The target was a putative pterin-4-alpha-carbinolamine dehydratase from Streptomycetaceae. Its site ran along a helical face from F38 to Q53, where hydrophobic side chains lay beside the charged R43, E46 and K47. It also took in the strand from I61 to I63, the flanking loops and the helical residue F97.

Target sequence: MTRVLGDAEIEDRMSGAEMRGWQREGSTLRRTVEAHDFPTVVRILEKIVVDTQKLNRCPDIDIRGGHVLHLTLHGDVGLTDVEVELAQRIELAAGSFVRGHA

Starting nanobody: EVQLVESGGGVVQPGGSLRLSCAASGFTIEDYSMYWYRQAAGIERELIASIFSNGMKLYVDSVKGRFTISRDNSENTMYLQMNSLRAEDTGLYYCASKNVETYDADIFADYWGQGTLVTVSS

Folding the sequences together gives this model.
């Protein structure tokens, strides 16, 4: 059984650079990703589908304006390492597709 | 051998409806991400809808609310229900598939159909 994280542990885990842009609301984590275009959103989600299978967790996904990806991770009895790890993997996936170069 | 065969295209008046089918053989569509693309004359193919192996569905804004992607795993067939058709929906419609276990950002799809023509005109 995956351990439910306490508030201090969650705050510590969310302070890392790999969790930048994620927001906690009770037992949920939320992230909005602005992709370049619709095909890019599709490519990000293709990568996330693989991680969803491995972690046996599926985020709620909403797409607005054809390129704005809203992701929500729900903890059933609370947030666990699984939700945090999935959020970290999503951040890595999104970074590879939304990186703008100056 | 993998095959994707589209059908259901035709001529329809604006505001009309069509249902496209994409029959697959050589693989199980349930295990793949499936896509609809369209191509108007002189324009690059445009991704318009996707259905992932987990059942998640995505649509480009221009078709959202009018088109519905679906699949019937028992018939190994994907569908595109197109409602409230407009002249700008005219084009060649392709189905495509991509294995979710293989990832390559430079590949649009592993397999493509030959396309079915949709003409929206009065």

All structures and binding effects here were computed, and none was measured. Numbering is sequential along each chain and follows no antibody scheme.

In the starting binder, F52 and L58 of CDR2 lay against the target helix, framework residues L47 and V60 covered target F38, and Y35 and K98 made polar contacts with target E46. Each mutant was built on the best design so far, the incumbent.

## Mutant 1

Under L to I at position 58 and A to S at position 105, predicted affinity moved upward. In CDR2, I58 kept target F38, L45 and I63 but let go of V42, while S105 in CDR3 lost alanine's contact with target F97. A beta-branched residue may have suited the hydrophobic patch, although lost contacts alone did not explain a gain. Both replacements were carried forward.

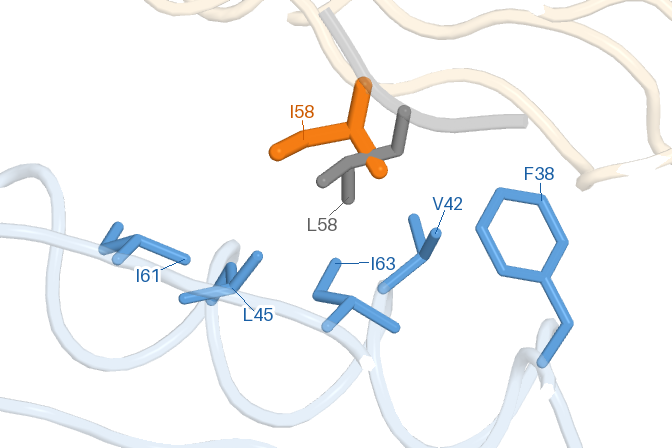
L to I at position 58 beside target F38, V42, L45 and I63, with the old side chain gray, the new one orange and target residues blue. Throughout, dashed lines are the polar contacts of just the one model drawn; the discussion ignores those that don't recur across predictions.

## Mutant 2

With Y to T at position 35 and V to I at position 100 in place, the binder was predicted to underperform the incumbent. Y35 in CDR1 had touched target V42 and hydrogen-bonded to E46, and V100 in CDR3 had rested on target V50. These contacts disappeared as the nanobody changed pose, perhaps because threonine was too short to reach the glutamate.

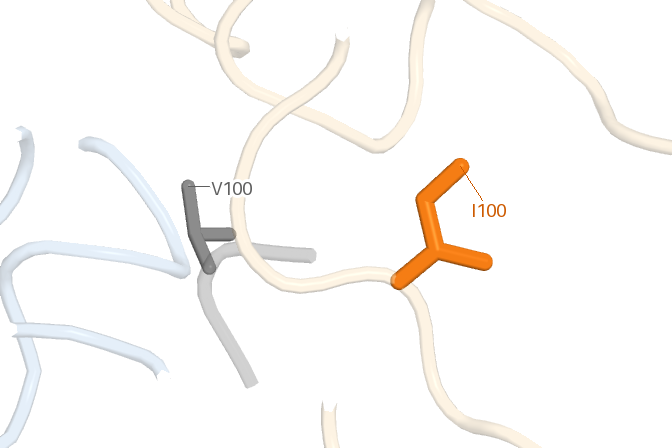
V to I at position 100, with the old binder superposed on the new pose and no target residue near enough to draw.

## Mutant 3

In the presence of N to Y at position 54, M to F at position 56 and V to G at position 100, modelled binding appeared diminished. In CDR2, Y54 lost asparagine's hydrogen bond to target T52, while F56 kept target I61 and added V49. Glycine left no side chain to meet target V50. The new contacts apparently did not repay the losses.

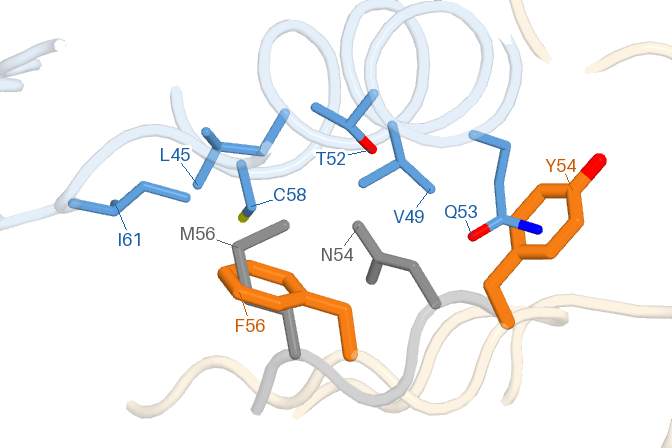
N to Y at position 54 and M to F at position 56, near target V49, T52, Q53 and I61.

## Mutant 4

In the variant with S to T at position 53, N to Y at position 54 and Y to W at position 103, predicted recognition was about equal to the incumbent's. T53 made no lasting contact, and the bond to target T52 was again lost. W103 in CDR3, however, spread over target E46 and K47, which may have compensated. The incumbent stayed.

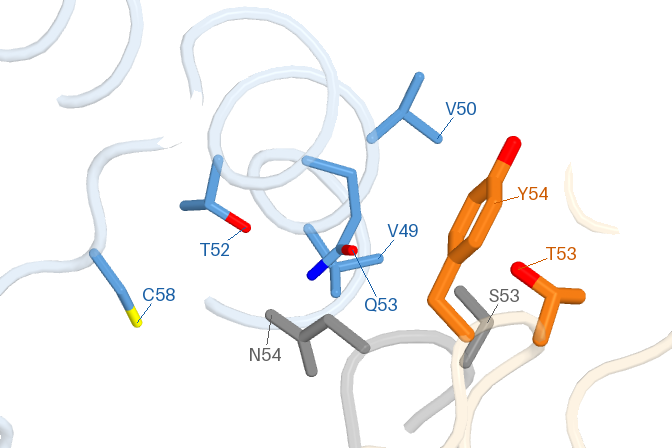
N to Y at position 54 and S to T at position 53, near target V49, T52 and Q53.

## Mutant 5

Compared with the incumbent, the binder carrying S to Y at position 53 and Y to L at position 59 showed essentially no change in computed affinity. Y53 lay against target V49 and Q53, which serine had only grazed, and position 59 remained at the fringe of target F38. The extra CDR2 contact brought no evident benefit, and neither replacement was kept.

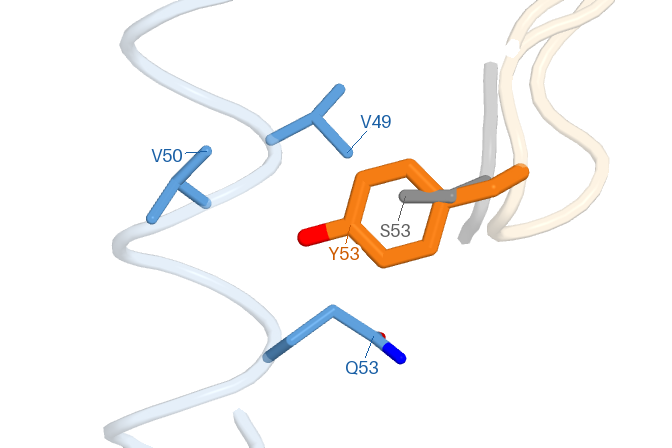
S to Y at position 53, beside target V49, V50 and Q53.

## Mutant 6

Under I to F at position 58 and V to K at position 100, predicted affinity fell steeply. No reliable pose emerged, so the new contacts were unknown. A ring may have crowded the space among target F38, L45 and I63, and lysine would have brought a charge to the nonpolar contact with target V50.

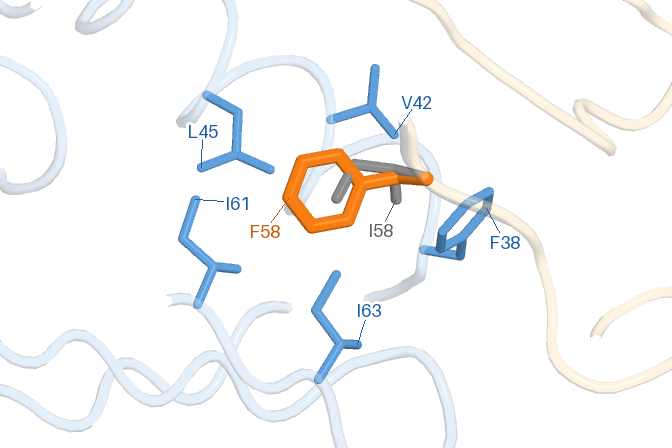
I to F at position 58, superposed on the earlier pose near target F38, L45 and I63.

## Mutant 7

With Y to F at position 35 and I to W at position 58, the binder was predicted to fall far short of the incumbent. It could not be placed with confidence. Phenylalanine lacked the hydroxyl for bonding to target E46, and tryptophan was probably too bulky for isoleucine's place. Either could have been responsible.

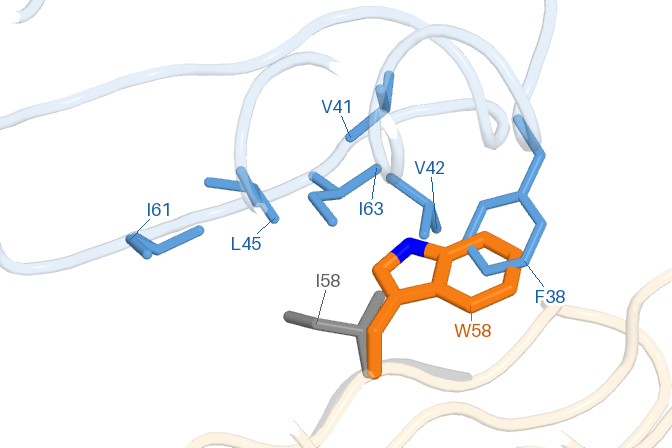
I to W at position 58, superposed on the earlier pose near target F38, V42, L45 and I63.

## Mutant 8

Given I to L at position 58, K to E at position 98 and F to M at position 108, computed binding appeared weaker. K98 in CDR3 had formed a salt bridge with target E46, which a glutamate would be expected to repel. The nanobody settled elsewhere, with E98 pairing with target K54 and R89, L58 touching target L55 and V82, and the M108 backbone bonding to target K54.

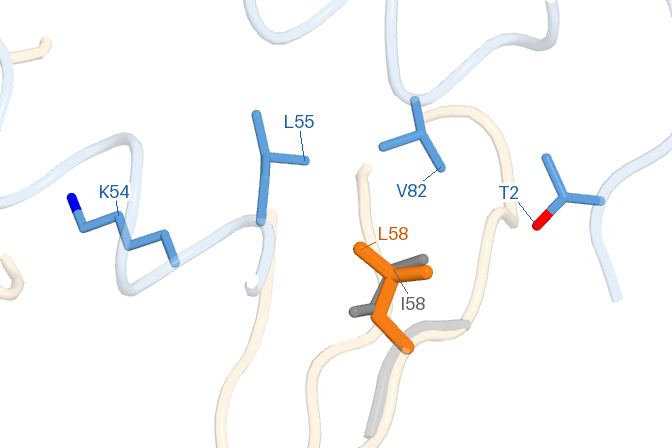
I to L at position 58 near target K54, L55 and V82, with the old binder superposed on the new pose.

## Mutant 9

In the variant with S to M at position 50 and N to H at position 54, predicted recognition was far poorer than in the incumbent. M50 reached target V42 while binder Y35 and F52 both lost it, suggesting that methionine displaced its neighbours. H54 kept target V49 but gave up Q53 and the hydrogen bond to T52.

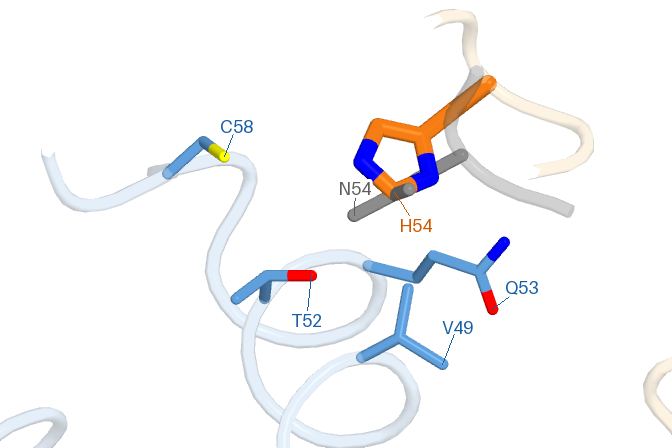
N to H at position 54, beside target V49, T52, Q53 and C58.

## Mutant 10

Relative to the incumbent, the binder carrying S to A at position 53 and I to V at position 58 showed a gain in predicted affinity. A53 stayed peripheral, and V58 held target F38 and I63 while releasing L45. Framework K64 gained a salt bridge to target D62, although binder D61 lost its bond to the backbone of target G66. The smaller valine may have let the framework settle differently against the strand. Both replacements entered the incumbent.

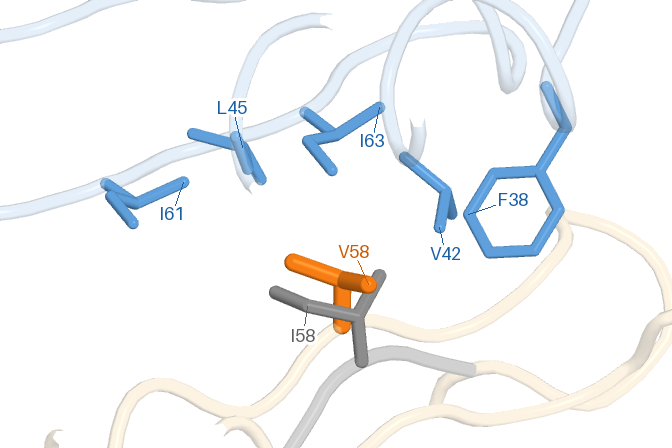
I to V at position 58, beside target F38, L45 and I63.

## Mutant 11

Under Y to R at position 35 and K to Y at position 98, modelled affinity moved downward. The salt bridge to target E46 passed to R35, while Y98 merely leaned on that glutamate. Arginine also lay near the like charge of target R43, as K98 had, and the bridge to target D62 was lost. The original arrangement of tyrosine and cation seemed the better fit.

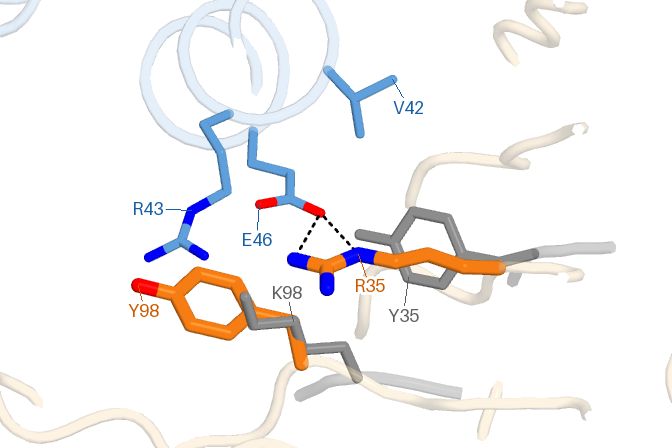
Y to R at position 35 and K to Y at position 98, near target V42, R43 and E46.

## Mutant 12

With Y to G at position 35 and Y to K at position 59 in place, the binder was predicted to underperform the incumbent by a wide margin. Its pose was uncertain. Because Y59 had only brushed target F38, the likelier cause was removal of the Y35 ring and its bond to target E46.

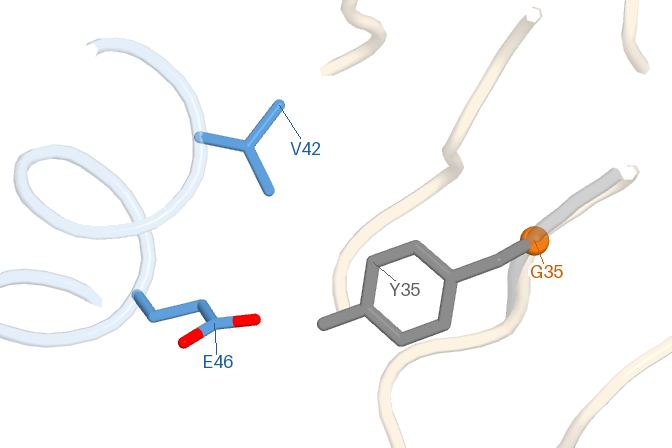
Y to G at position 35, superposed on the earlier pose near target V42 and E46.

## Mutant 13

In the presence of N to W at position 54 and Y to H at position 103, modelled binding appeared greatly diminished. W54 retained target V49 and C58 but lost Q53 and the bond to T52, and binder F52 came off target V49. H103 traded target E46 and V49 for V50. The large indole may have disturbed how CDR2 sat on the helix.

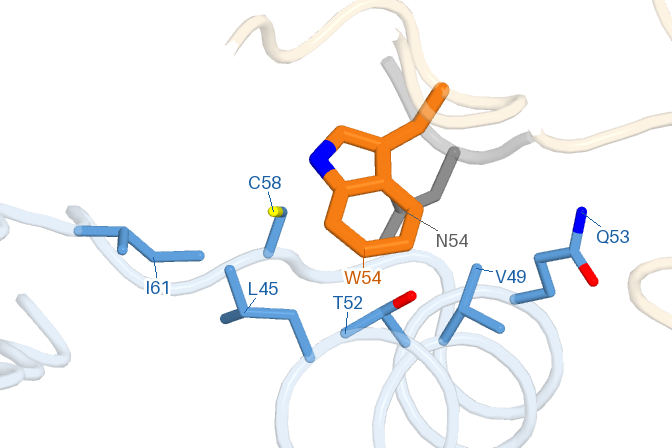
N to W at position 54, beside target V49, T52, Q53 and C58.

## Mutant 14

In the variant with F to L at position 52, K to R at position 98 and Y to I at position 103, predicted recognition was much poorer than the incumbent's. L52 no longer reached target V42, and R98 kept the salt bridge to target E46 without lysine's close packing. I103 exchanged target V49 for K47. Binder N54 also lost its bond to target T52, so the cost may have been spread across the interface.

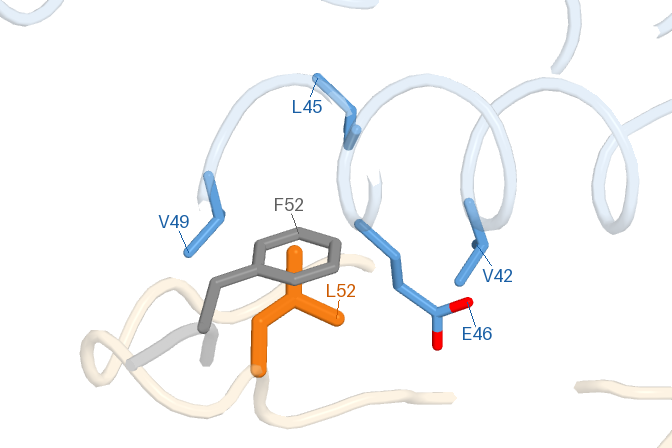
F to L at position 52, beside target V42, L45, E46 and V49.

## Mutant 15

Against the incumbent, the binder carrying V to I at position 58 and Y to I at position 103 showed a large loss of computed affinity. I58 regained target L45, but I103 left target E46 and V49 for V50, and the bond to target T52 broke. Since an earlier incumbent had accommodated I58, suspicion fell more on the missing ring at 103.

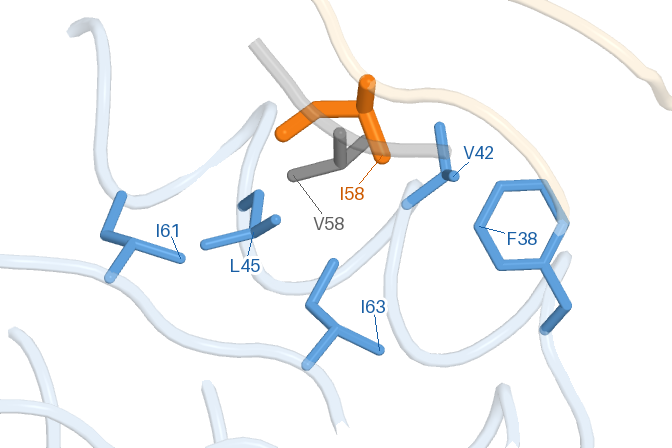
V to I at position 58, beside target F38, L45 and I63.

## Mutant 16

Under F to L at position 52, V to I at position 58 and Y to I at position 103, predicted affinity declined. L52 lost target V42 and V49, I58 shifted from target I63 to V42 and L45, and I103 lay among target R43, E46 and K47. Leucine covered less of the helix, and the contacts did not explain why adding it softened the previous mutant's loss.

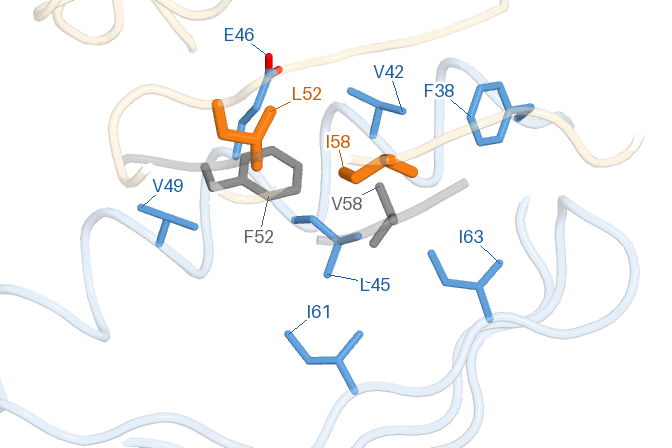
V to I at position 58 and F to L at position 52, near target F38, V42, L45 and V49.

## Mutant 17

With Y to K at position 35, Y to R at position 103 and D to K at position 106, the binder was predicted to trail the incumbent badly. No dependable pose was found. Both tyrosines had contacted target E46, and D106 in CDR3 had skirted target R43. So much added positive charge may have been repelled by target R43 and K47.

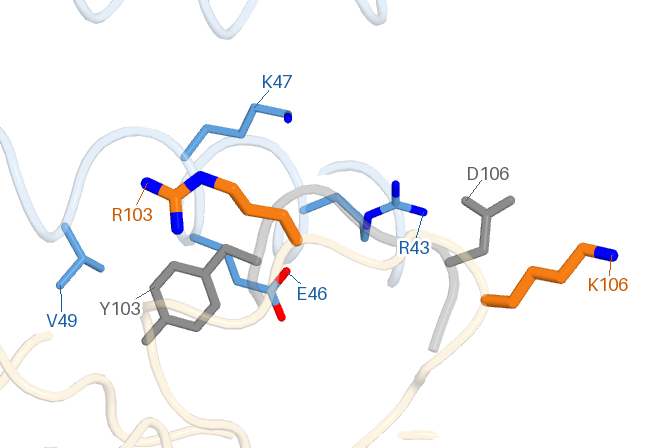
Y to R at position 103 and D to K at position 106, superposed on the earlier pose near target R43, E46 and K47.

## Mutant 18

In the presence of S to N at position 33, S to A at position 105 and F to E at position 108, modelled binding appeared enhanced. A105 recovered target F97, while binder Y103 moved from target E46 and V49 to K47. N33 in CDR1 lightly touched target E46 and V49, and E108 grazed target R43, where neither predecessor had made steady contact. Restored nonpolar contact and a complementary charge may both have helped. All three replacements were kept.

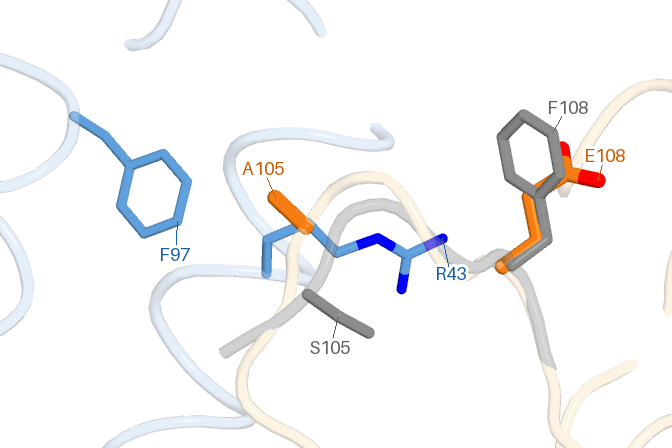
S to A at position 105 and F to E at position 108 near target R43 and F97, with the old binder superposed on the new pose.

## What the predictions favored

Mutant 18 was the best design overall, predicted to bind far better than the start, from which it differed by N33, A53, V58 and E108.

Final nanobody: EVQLVESGGGVVQPGGSLRLSCAASGFTIEDYNMYWYRQAAGIERELIASIFANGMKVYVDSVKGRFTISRDNSENTMYLQMNSLRAEDTGLYYCASKNVETYDADIEADYWGQGTLVTVSS

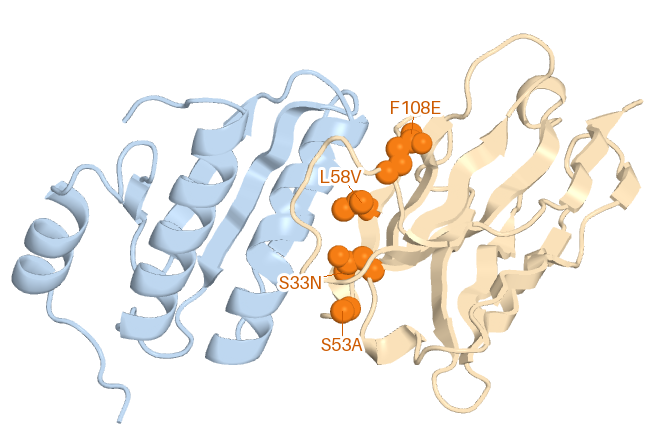
The final complex, with the target pale blue, the binder pale orange and side chains that differ from the start as orange spheres.

The predictions favored a binder that met target E46 with a hydrogen bond from Y35 and a salt bridge from K98. Every mutant that altered either fared worse, although always with other replacements present. Around this pair they favored hydrophobic cover: an aromatic F52 across the helix, M56 against target L45 and I61, L47 and V60 on target F38, and V100 on target V49 and V50. At position 58, a small beta-branched residue did best between target F38 and I63.

Toward the edges, the preferred design had N54 bonding to target T52, K64 pairing with target D62, and a large aromatic at 103. Position 53 seemed permissive. N33, A105 and E108 were favored as a group, with no individual contribution established.

The predictions argued against rings at 58, a smaller residue at 52, an acid at 98 and a cluster of new positive charges facing target R43 and K47. Rings at 54 were at best tolerated, and only in a mutant that also carried T53 and W103.